The target is the ribonuclease P protein component from Alphaproteobacteria.

Target sequence: MTHLERLRIRPDFLAAAKGEKKPMPGLVLQARVNSDHNHIRYGLTTSKKVGNAVARNRVRRRLRVAAEQILPHSGRRGFDYVLIGRQATLARTFRDLLKDLESAIKRIHVTPQGTQNAPQGNVSSNSDLNKRS

Starting antibody Fv, with VH and VL each numbered sequentially: VH: DVQLQESGPSLVKPSQTLSLTCSVTGDSITSSSWSWIRKFPGNRLEYMGYVYYSGKLYYNPSLKSRISITRDTSKNQYYLDLNSVTTEDTATYYCANRGLGYWGQGTLVTVSA VL: DIVLTQSPATLSVTPGNSVSLSCRASQSVEQLLHWYQQKSHESPRLLIKAATIRASGIPSRFSGSGSGTDFTLSINSVETEDFGMYFCQQNQGDISTFGGGTKLEIK

All structures and changes in binding described here were predicted by computation, and none was checked by experiment.

## Variant 1: VH Tyr52

The starting design served as the first template, the design to be mutated and compared against. VH Tyr52→Trp replaced a CDR-H2 residue that formed a hydrogen bond with target Glu5. The mutation was expected to reduce affinity greatly, and it was discarded. No reliable binding pose emerged, so there were no new contacts to inspect. The larger indole ring may simply not have fitted.

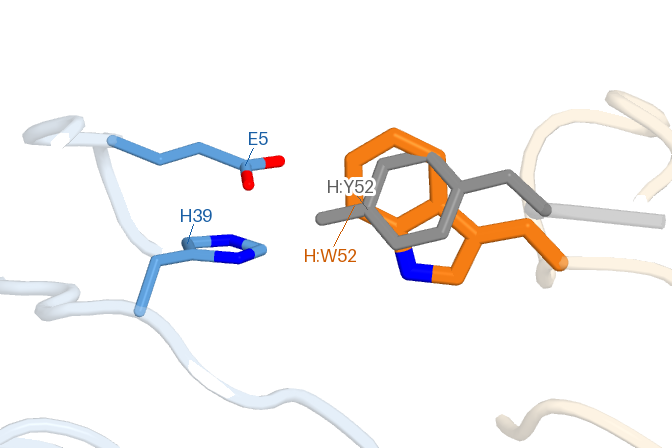
VH Tyr52→Trp is shown near target Glu5 and His39, with the old side chain in gray, the new one in orange and target residues in blue. In every panel, a dashed line is a polar contact in that particular model; the discussion ignores those that don't recur across predictions.

## Variant 2: VL Ile53

VL Ile53→Tyr altered a CDR-L2 residue that rested against target Val33 and Gln120. This was expected to enhance affinity, and the variant became the template. The tyrosine kept the Val33 contact and reached target Phe79, although the pose shifted and VH Arg98 lost a hydrogen bond to the backbone of target Asp36. Val33 and Phe79 form a hydrophobic patch on the target's strands, which a broad aromatic ring probably covered better than isoleucine.

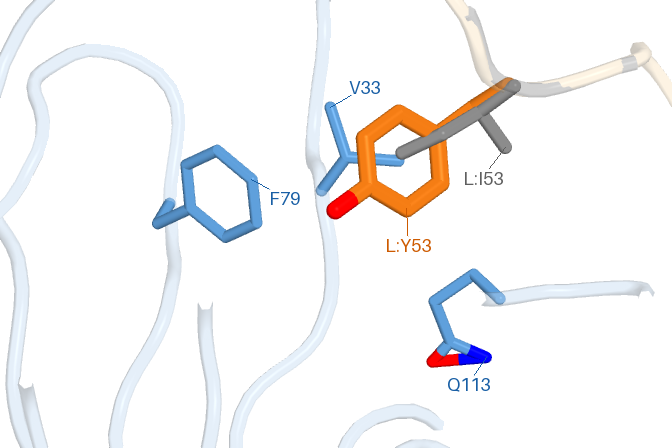
VL Ile53→Tyr is shown with target Val33, Phe79 and Gln113, the old binder overlaid on the new pose.

## Variant 3: VL Tyr53

VL Tyr53→Lys exchanged the ring lying on target Val33 and Phe79 for a flexible, charged chain. A large reduction in affinity was expected, so the tyrosine stayed. The lysine found no stable partner, and in the shifted pose VH Tyr53, on the other chain, lost its packing against target Glu5. A charged amine is costly to remove from water, which likely made it a poor match for the hydrophobic patch.

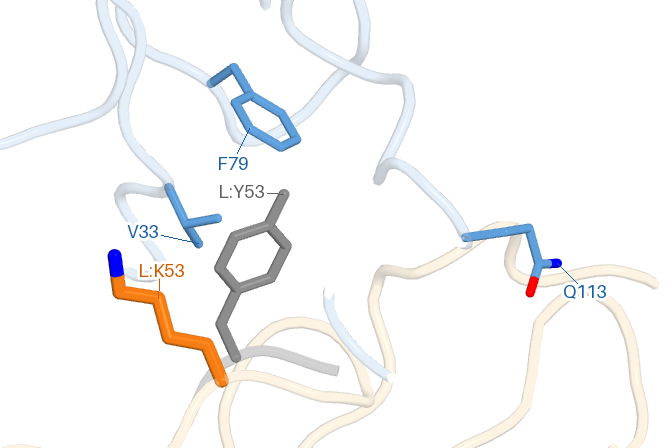
VL Tyr53→Lys is shown with target Val33, Phe79 and Gln113.

## Variant 4: VL Lys49 and Tyr53

In VL Lys49→Ser + VL Tyr53→Gln, the framework lysine had touched target Val33 and Ser35, and the tyrosine had covered Val33 and Phe79. The pair was expected to reduce affinity and was not kept. Ser49 retained only Val33, while Gln53 still reached both Val33 and Phe79. Smaller, polar side chains may have buried the patch less effectively, though the two effects could not be separated.

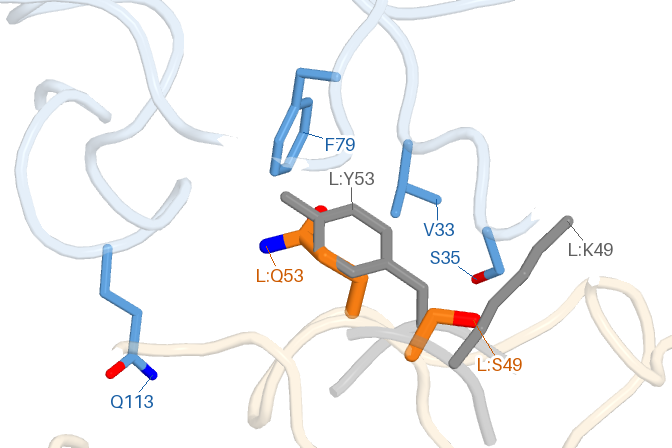
VL Lys49→Ser + VL Tyr53→Gln is shown with target Val33, Ser35, Phe79 and Gln113.

## Variant 5: CDR-H1, VL Lys49 and Tyr53

This variant combined VH Ser31→Arg + VH Ser33→Val + VL Lys49→Glu + VL Tyr53→Ser. On the target, VH Ser31 had grazed Arg8 and Ile9, VH Ser33 had grazed Asp36, VL Lys49 had contacted Val33 and Ser35, and VL Tyr53 had covered Val33 and Phe79. Affinity was expected to stay about the same, and the template was retained.

VL Ser53 only brushed Val33, and VH Tyr53 lost its packing with Glu5. In exchange, VH Arg31 leaned on target Ile9 and VH Val33 on Asp36. VL Glu49 and VL Asn91 also gained hydrogen bonds to target Ser35. These gains plausibly offset the missing ring.

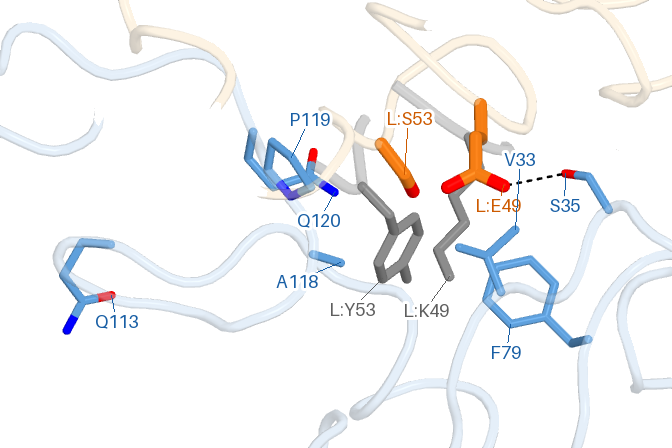
VL Lys49→Glu + VL Tyr53→Ser is shown with target residues including Val33, Ser35 and Phe79.

## Variant 6: VL Gln31

VL Gln31→Tyr changed a CDR-L1 residue that was hydrogen-bonded to target Arg76. Enhanced affinity was expected, and this became the new template. The tyrosine lay against Arg76, and as the pose adjusted, VL Ala50 gained contact with target Phe79 while VH Tyr53 lost its packing with Glu5. An aromatic face suits arginine's flat, charged end and aliphatic stem, and that pairing may have been worth more than an exposed hydrogen bond competing with water.

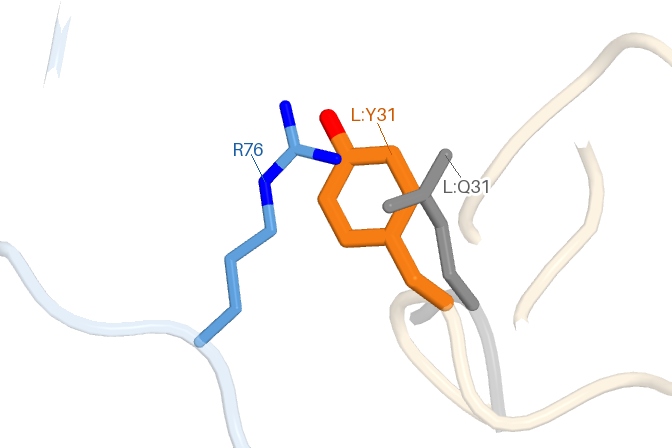
VL Gln31→Tyr is shown with target Arg76.

## Variant 7: VL Tyr53

VL Tyr53→Lys was tried on the updated template, where the tyrosine covered target Val33 and Phe79 and also hydrogen-bonded to His109. The mutation was expected to reduce affinity and was dropped. This time the lysine formed a salt bridge with target Glu20, but that apparently did not repay the lost packing and hydrogen bond.

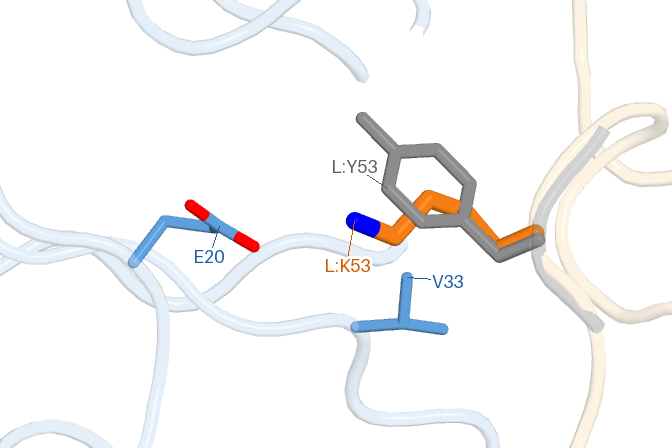
VL Tyr53→Lys is shown with target Glu20 and Val33, the old binder overlaid on the new pose.

## Variant 8: VH Ser32 and VL Asp94

VH Ser32→Lys + VL Asp94→His changed a CDR-H1 serine that only skimmed target Asp36 and a CDR-L3 aspartate with no lasting target contact. Together they were expected to enhance affinity, and both entered the template. The pose shifted, yet Lys32 still only skimmed Asp36 and His94 had no stable partner, so the contacts did not explain the gain. Added positive charge near Asp36 may have helped, but neither mutation was tested alone.

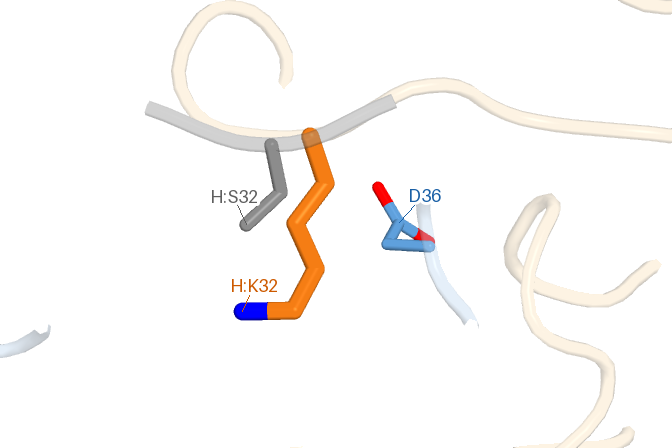
VH Ser32→Lys is shown with target Asp36.

## Variant 9: VL Tyr53 and Arg54

VL Tyr53→Met + VL Arg54→Ser altered neighbors in CDR-L2. The tyrosine had contacted target Val33, Phe79 and Gln116 and hydrogen-bonded to His109. The arginine had rested on target Gln113, with its backbone bonded to Asn117. The expected result was reduced affinity, and the template stood. Met53 held only Val33, and Ser54 made no steady contact. Hydrophobicity alone may not have replaced tyrosine's ring and hydroxyl, although losing the arginine could also have been responsible.

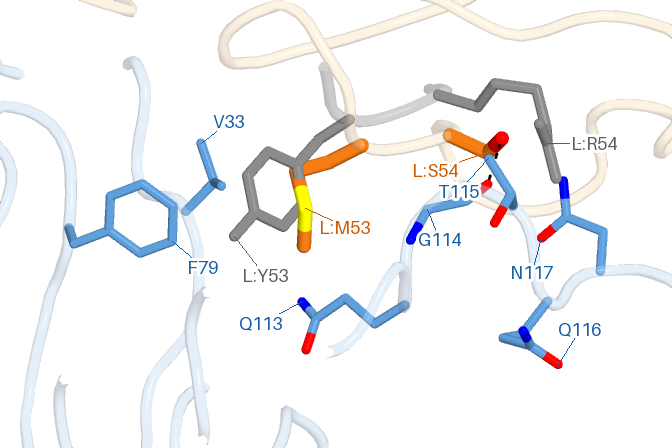
VL Tyr53→Met + VL Arg54→Ser is shown with target Val33, Phe79 and Gln113 through Asn117.

## Variant 10: VH Gly99 and the VL loops

The mutations were VH Gly99→Ser + VL Leu32→His + VL Ala55→Leu + VL Asn91→Gly. The backbones of Gly99 (CDR-H3) and Asn91 (CDR-L3) had hydrogen-bonded to target Asp36 and Asn38, respectively. Leu32 had sat against target Asn38 and Arg77, and Ala55 had brushed Asn117. This set was expected to reduce affinity sharply and was rejected.

The antibody adopted a different pose. VH Ser99 bonded to the backbone of target Ser35 and touched His37, VL His32 kept only Arg77, the VL Gly91 backbone bonded to Arg77, and VL Leu55 grazed Ser35. Losing these residues' hold on Asp36 and Asn38 together was a likely cause.

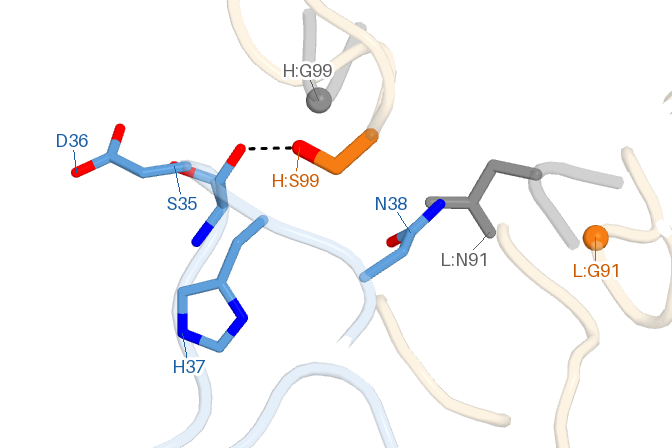
VH Gly99→Ser + VL Asn91→Gly is shown with target Ser35, Asp36, His37 and Asn38.

## Variant 11: VL Gly93

VL Gly93→Lys added a side chain to a CDR-L3 residue whose backbone hydrogen-bonded to target Asn38. Little change in affinity was expected, and the mutation was not adopted here. The bond disappeared, leaving the lysine in only slight contact with Asn38. This particular bond seemed dispensable, perhaps because neighboring residues also held Asn38.

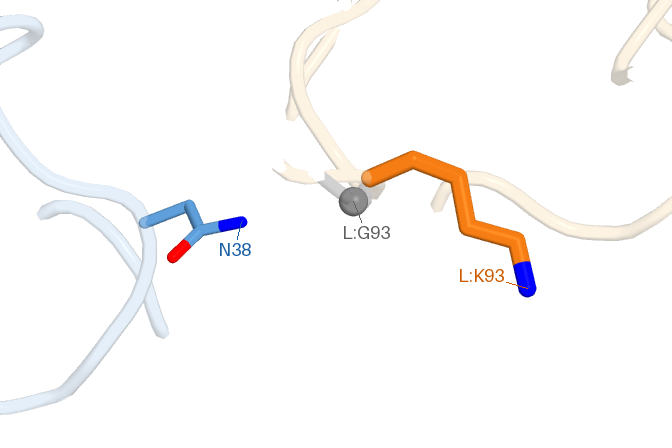
VL Gly93→Lys is shown with target Asn38.

## Variant 12: CDR-L2 and CDR-L3

This variant carried VL Tyr53→Trp + VL Arg54→His + VL Asn91→Asp + VL Gly93→Ser. Tyr53 had engaged target Val33, Phe79, His109 and Gln116, and Arg54 had engaged Gln113 and Asn117. The backbones of Asn91 and Gly93 had both bonded to target Asn38. The combination was expected to reduce affinity and was set aside.

Trp53 spread over target Glu20, Ala31, Val33 and Phe79 but lacked the His109 bond, and His54 touched Gly114. Asp91 kept its bond to Asn38, whereas Ser93 did not. VH Arg98 gained a bond to the backbone of target Ser35, while VH Gly99 lost its bond to Asp36. The wider ring apparently could not make up for the combined losses.

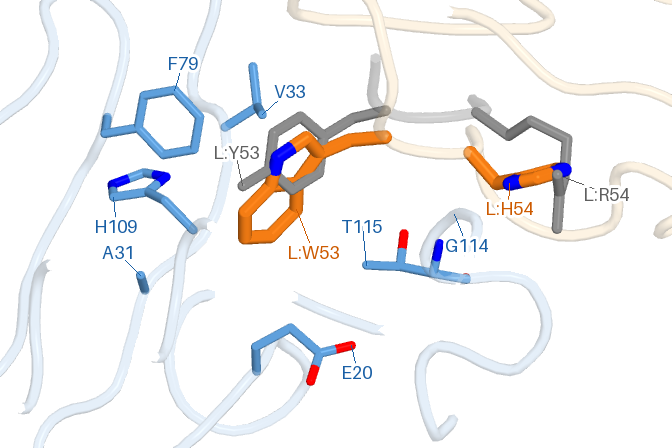
VL Tyr53→Trp + VL Arg54→His is shown with target residues including Glu20, Ala31, Val33, Phe79, His109 and Gly114.

## Variant 13: CDR-H3 and CDR-L2

In VH Arg98→Val + VH Gly99→Asp + VL Arg54→Asn + VL Ala55→Ile, both VH residues had contacted target Asp36, Arg98 by packing and Gly99 through a backbone hydrogen bond. VL Arg54 had touched target Gln113 and Asn117, and VL Ala55 had grazed Asn117. Affinity was expected to fall steeply, so none was kept. No dependable pose was obtained. Removing a positive charge beside Asp36 while crowding in a negative one could have been disruptive, though no single mutation could be blamed.

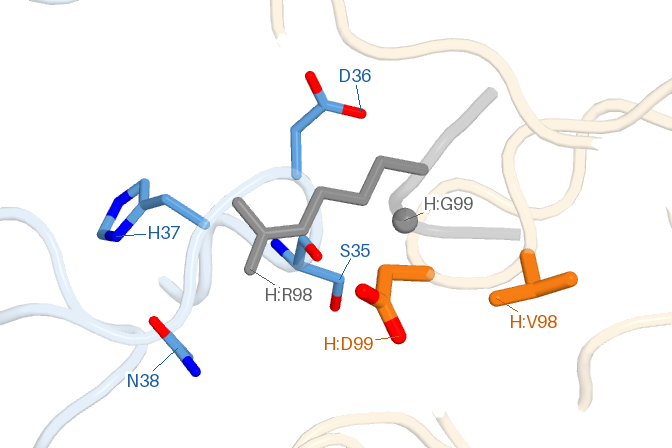
VH Arg98→Val + VH Gly99→Asp is shown with target Ser35 through Asn38, the variant overlaid on the template's pose.

## Variant 14: VH Ser33, Gly99 and CDR-L2

Next came VH Ser33→Pro + VH Gly99→Ser + VL Ala50→Tyr + VL Ser56→Asn. Both VH residues had made backbone hydrogen bonds to target Asp36. VL Ala50 had nestled against target Val33 and Phe79, and VL Ser56 had brushed Asn117. These mutations were expected to reduce affinity greatly and were discarded. The complex could not be modelled with confidence, so any explanation remained tentative. Proline lacks a backbone NH, serine restricts the conformations open to glycine, and tyrosine may have overfilled the alanine's space.

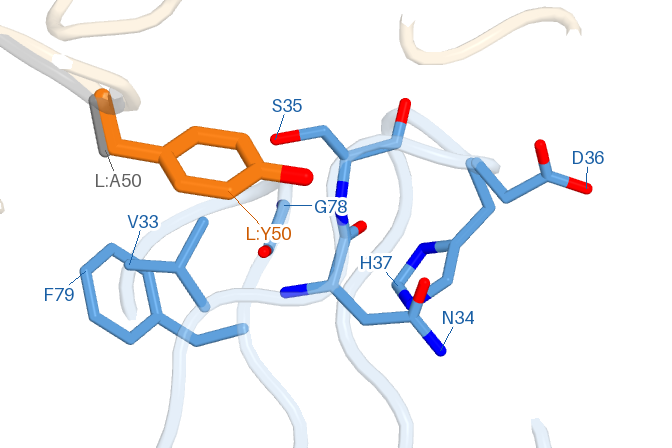
VL Ala50→Tyr is shown with target residues including Val33, Gly78 and Phe79, the variant overlaid on the template's pose.

## Variant 15: VH Tyr52, CDR-H3 and VL Gly93

This variant joined VH Tyr52→Ser + VH Leu100→Ala + VH Gly101→Asp + VL Gly93→Lys. By now Tyr52 only grazed target Glu5, Leu100 and Gly101 had no steady target contacts, and the Gly93 backbone bonded to target Asn38. The set was expected to enhance affinity, and all of it was carried forward.

Ser52 and Ala100 made no stable contacts, Lys93 merely brushed Asn38, and Asp101 brought a like charge close to target Asp36. However, the pose shifted so that VH Lys32 and VH Ser33 both pressed against Asp36, with Ser33 adding a hydrogen bond to its backbone. The benefit was therefore probably indirect. Since Gly93→Lys alone had been neutral, the VH mutations likely contributed, individually or in combination.

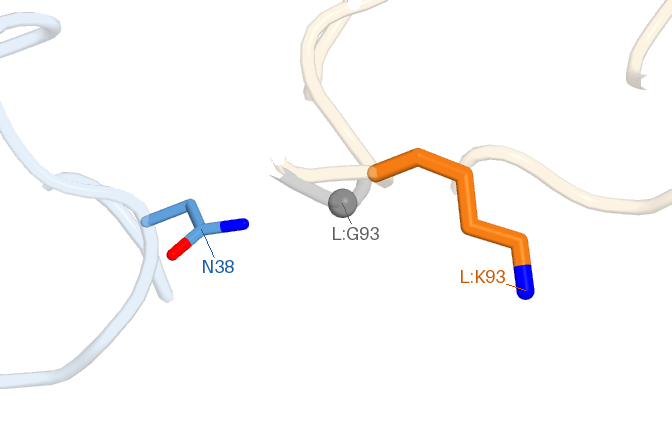
VL Gly93→Lys is shown with target Asn38, the old binder overlaid on the new pose.

## The resulting design

Variant 15 was the best design overall. It had a confidently modelled interface and was expected to bind far more tightly than the start. It carried VH Ser32→Lys + Tyr52→Ser + Leu100→Ala + Gly101→Asp and VL Gln31→Tyr + Ile53→Tyr + Gly93→Lys + Asp94→His.

Final sequence: VH: DVQLQESGPSLVKPSQTLSLTCSVTGDSITSKSWSWIRKFPGNRLEYMGYVSYSGKLYYNPSLKSRISITRDTSKNQYYLDLNSVTTEDTATYYCANRGADYWGQGTLVTVSA VL: DIVLTQSPATLSVTPGNSVSLSCRASQSVEYLLHWYQQKSHESPRLLIKAATYRASGIPSRFSGSGSGTDFTLSINSVETEDFGMYFCQQNQKHISTFGGGTKLEIK

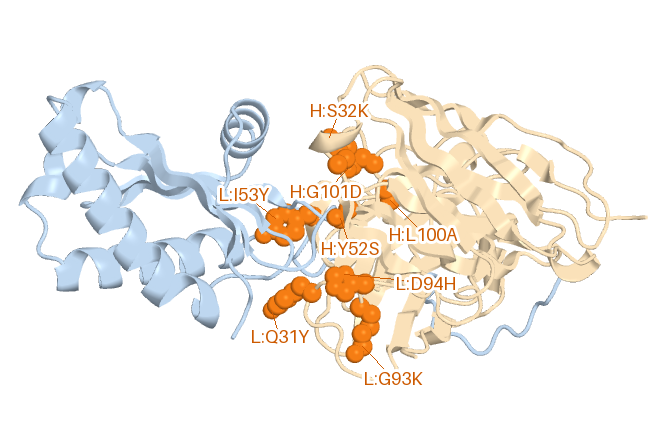
The final complex is shown with the target in pale blue, the binder in pale orange and side chains that differ from the start as orange spheres.

## What the target wants from a binder

The predictions favored tyrosine at two positions, each supported by a single mutation. VL Tyr53 covered target Val33 and Phe79 and could hydrogen-bond to His109, with VL Lys49 and the small VL Ala50 sharing the patch. VL Tyr31 lay against target Arg76, while the neighboring Arg77 was held by a salt bridge from acidic VL Glu30 and by hydrophobic VL Leu32.

The target loop from Ser35 to Asn38 appeared to need close polar contacts, many made by backbone atoms. VH Lys32, Ser33, Asn97, Arg98 and Gly99 surrounded Asp36, and the backbones of VL Asn91 and Gln92 held Asn38. Nearby, VH Tyr53 supplied a ring and a hydrogen bond for target Glu5.

The predictions argued against tryptophan at VH 52 and lysine at VL 53, whereas VL 93 tolerated lysine. They also favored keeping glycine at VH 99, since every variant replacing it was expected to lose much affinity, although each carried other mutations too.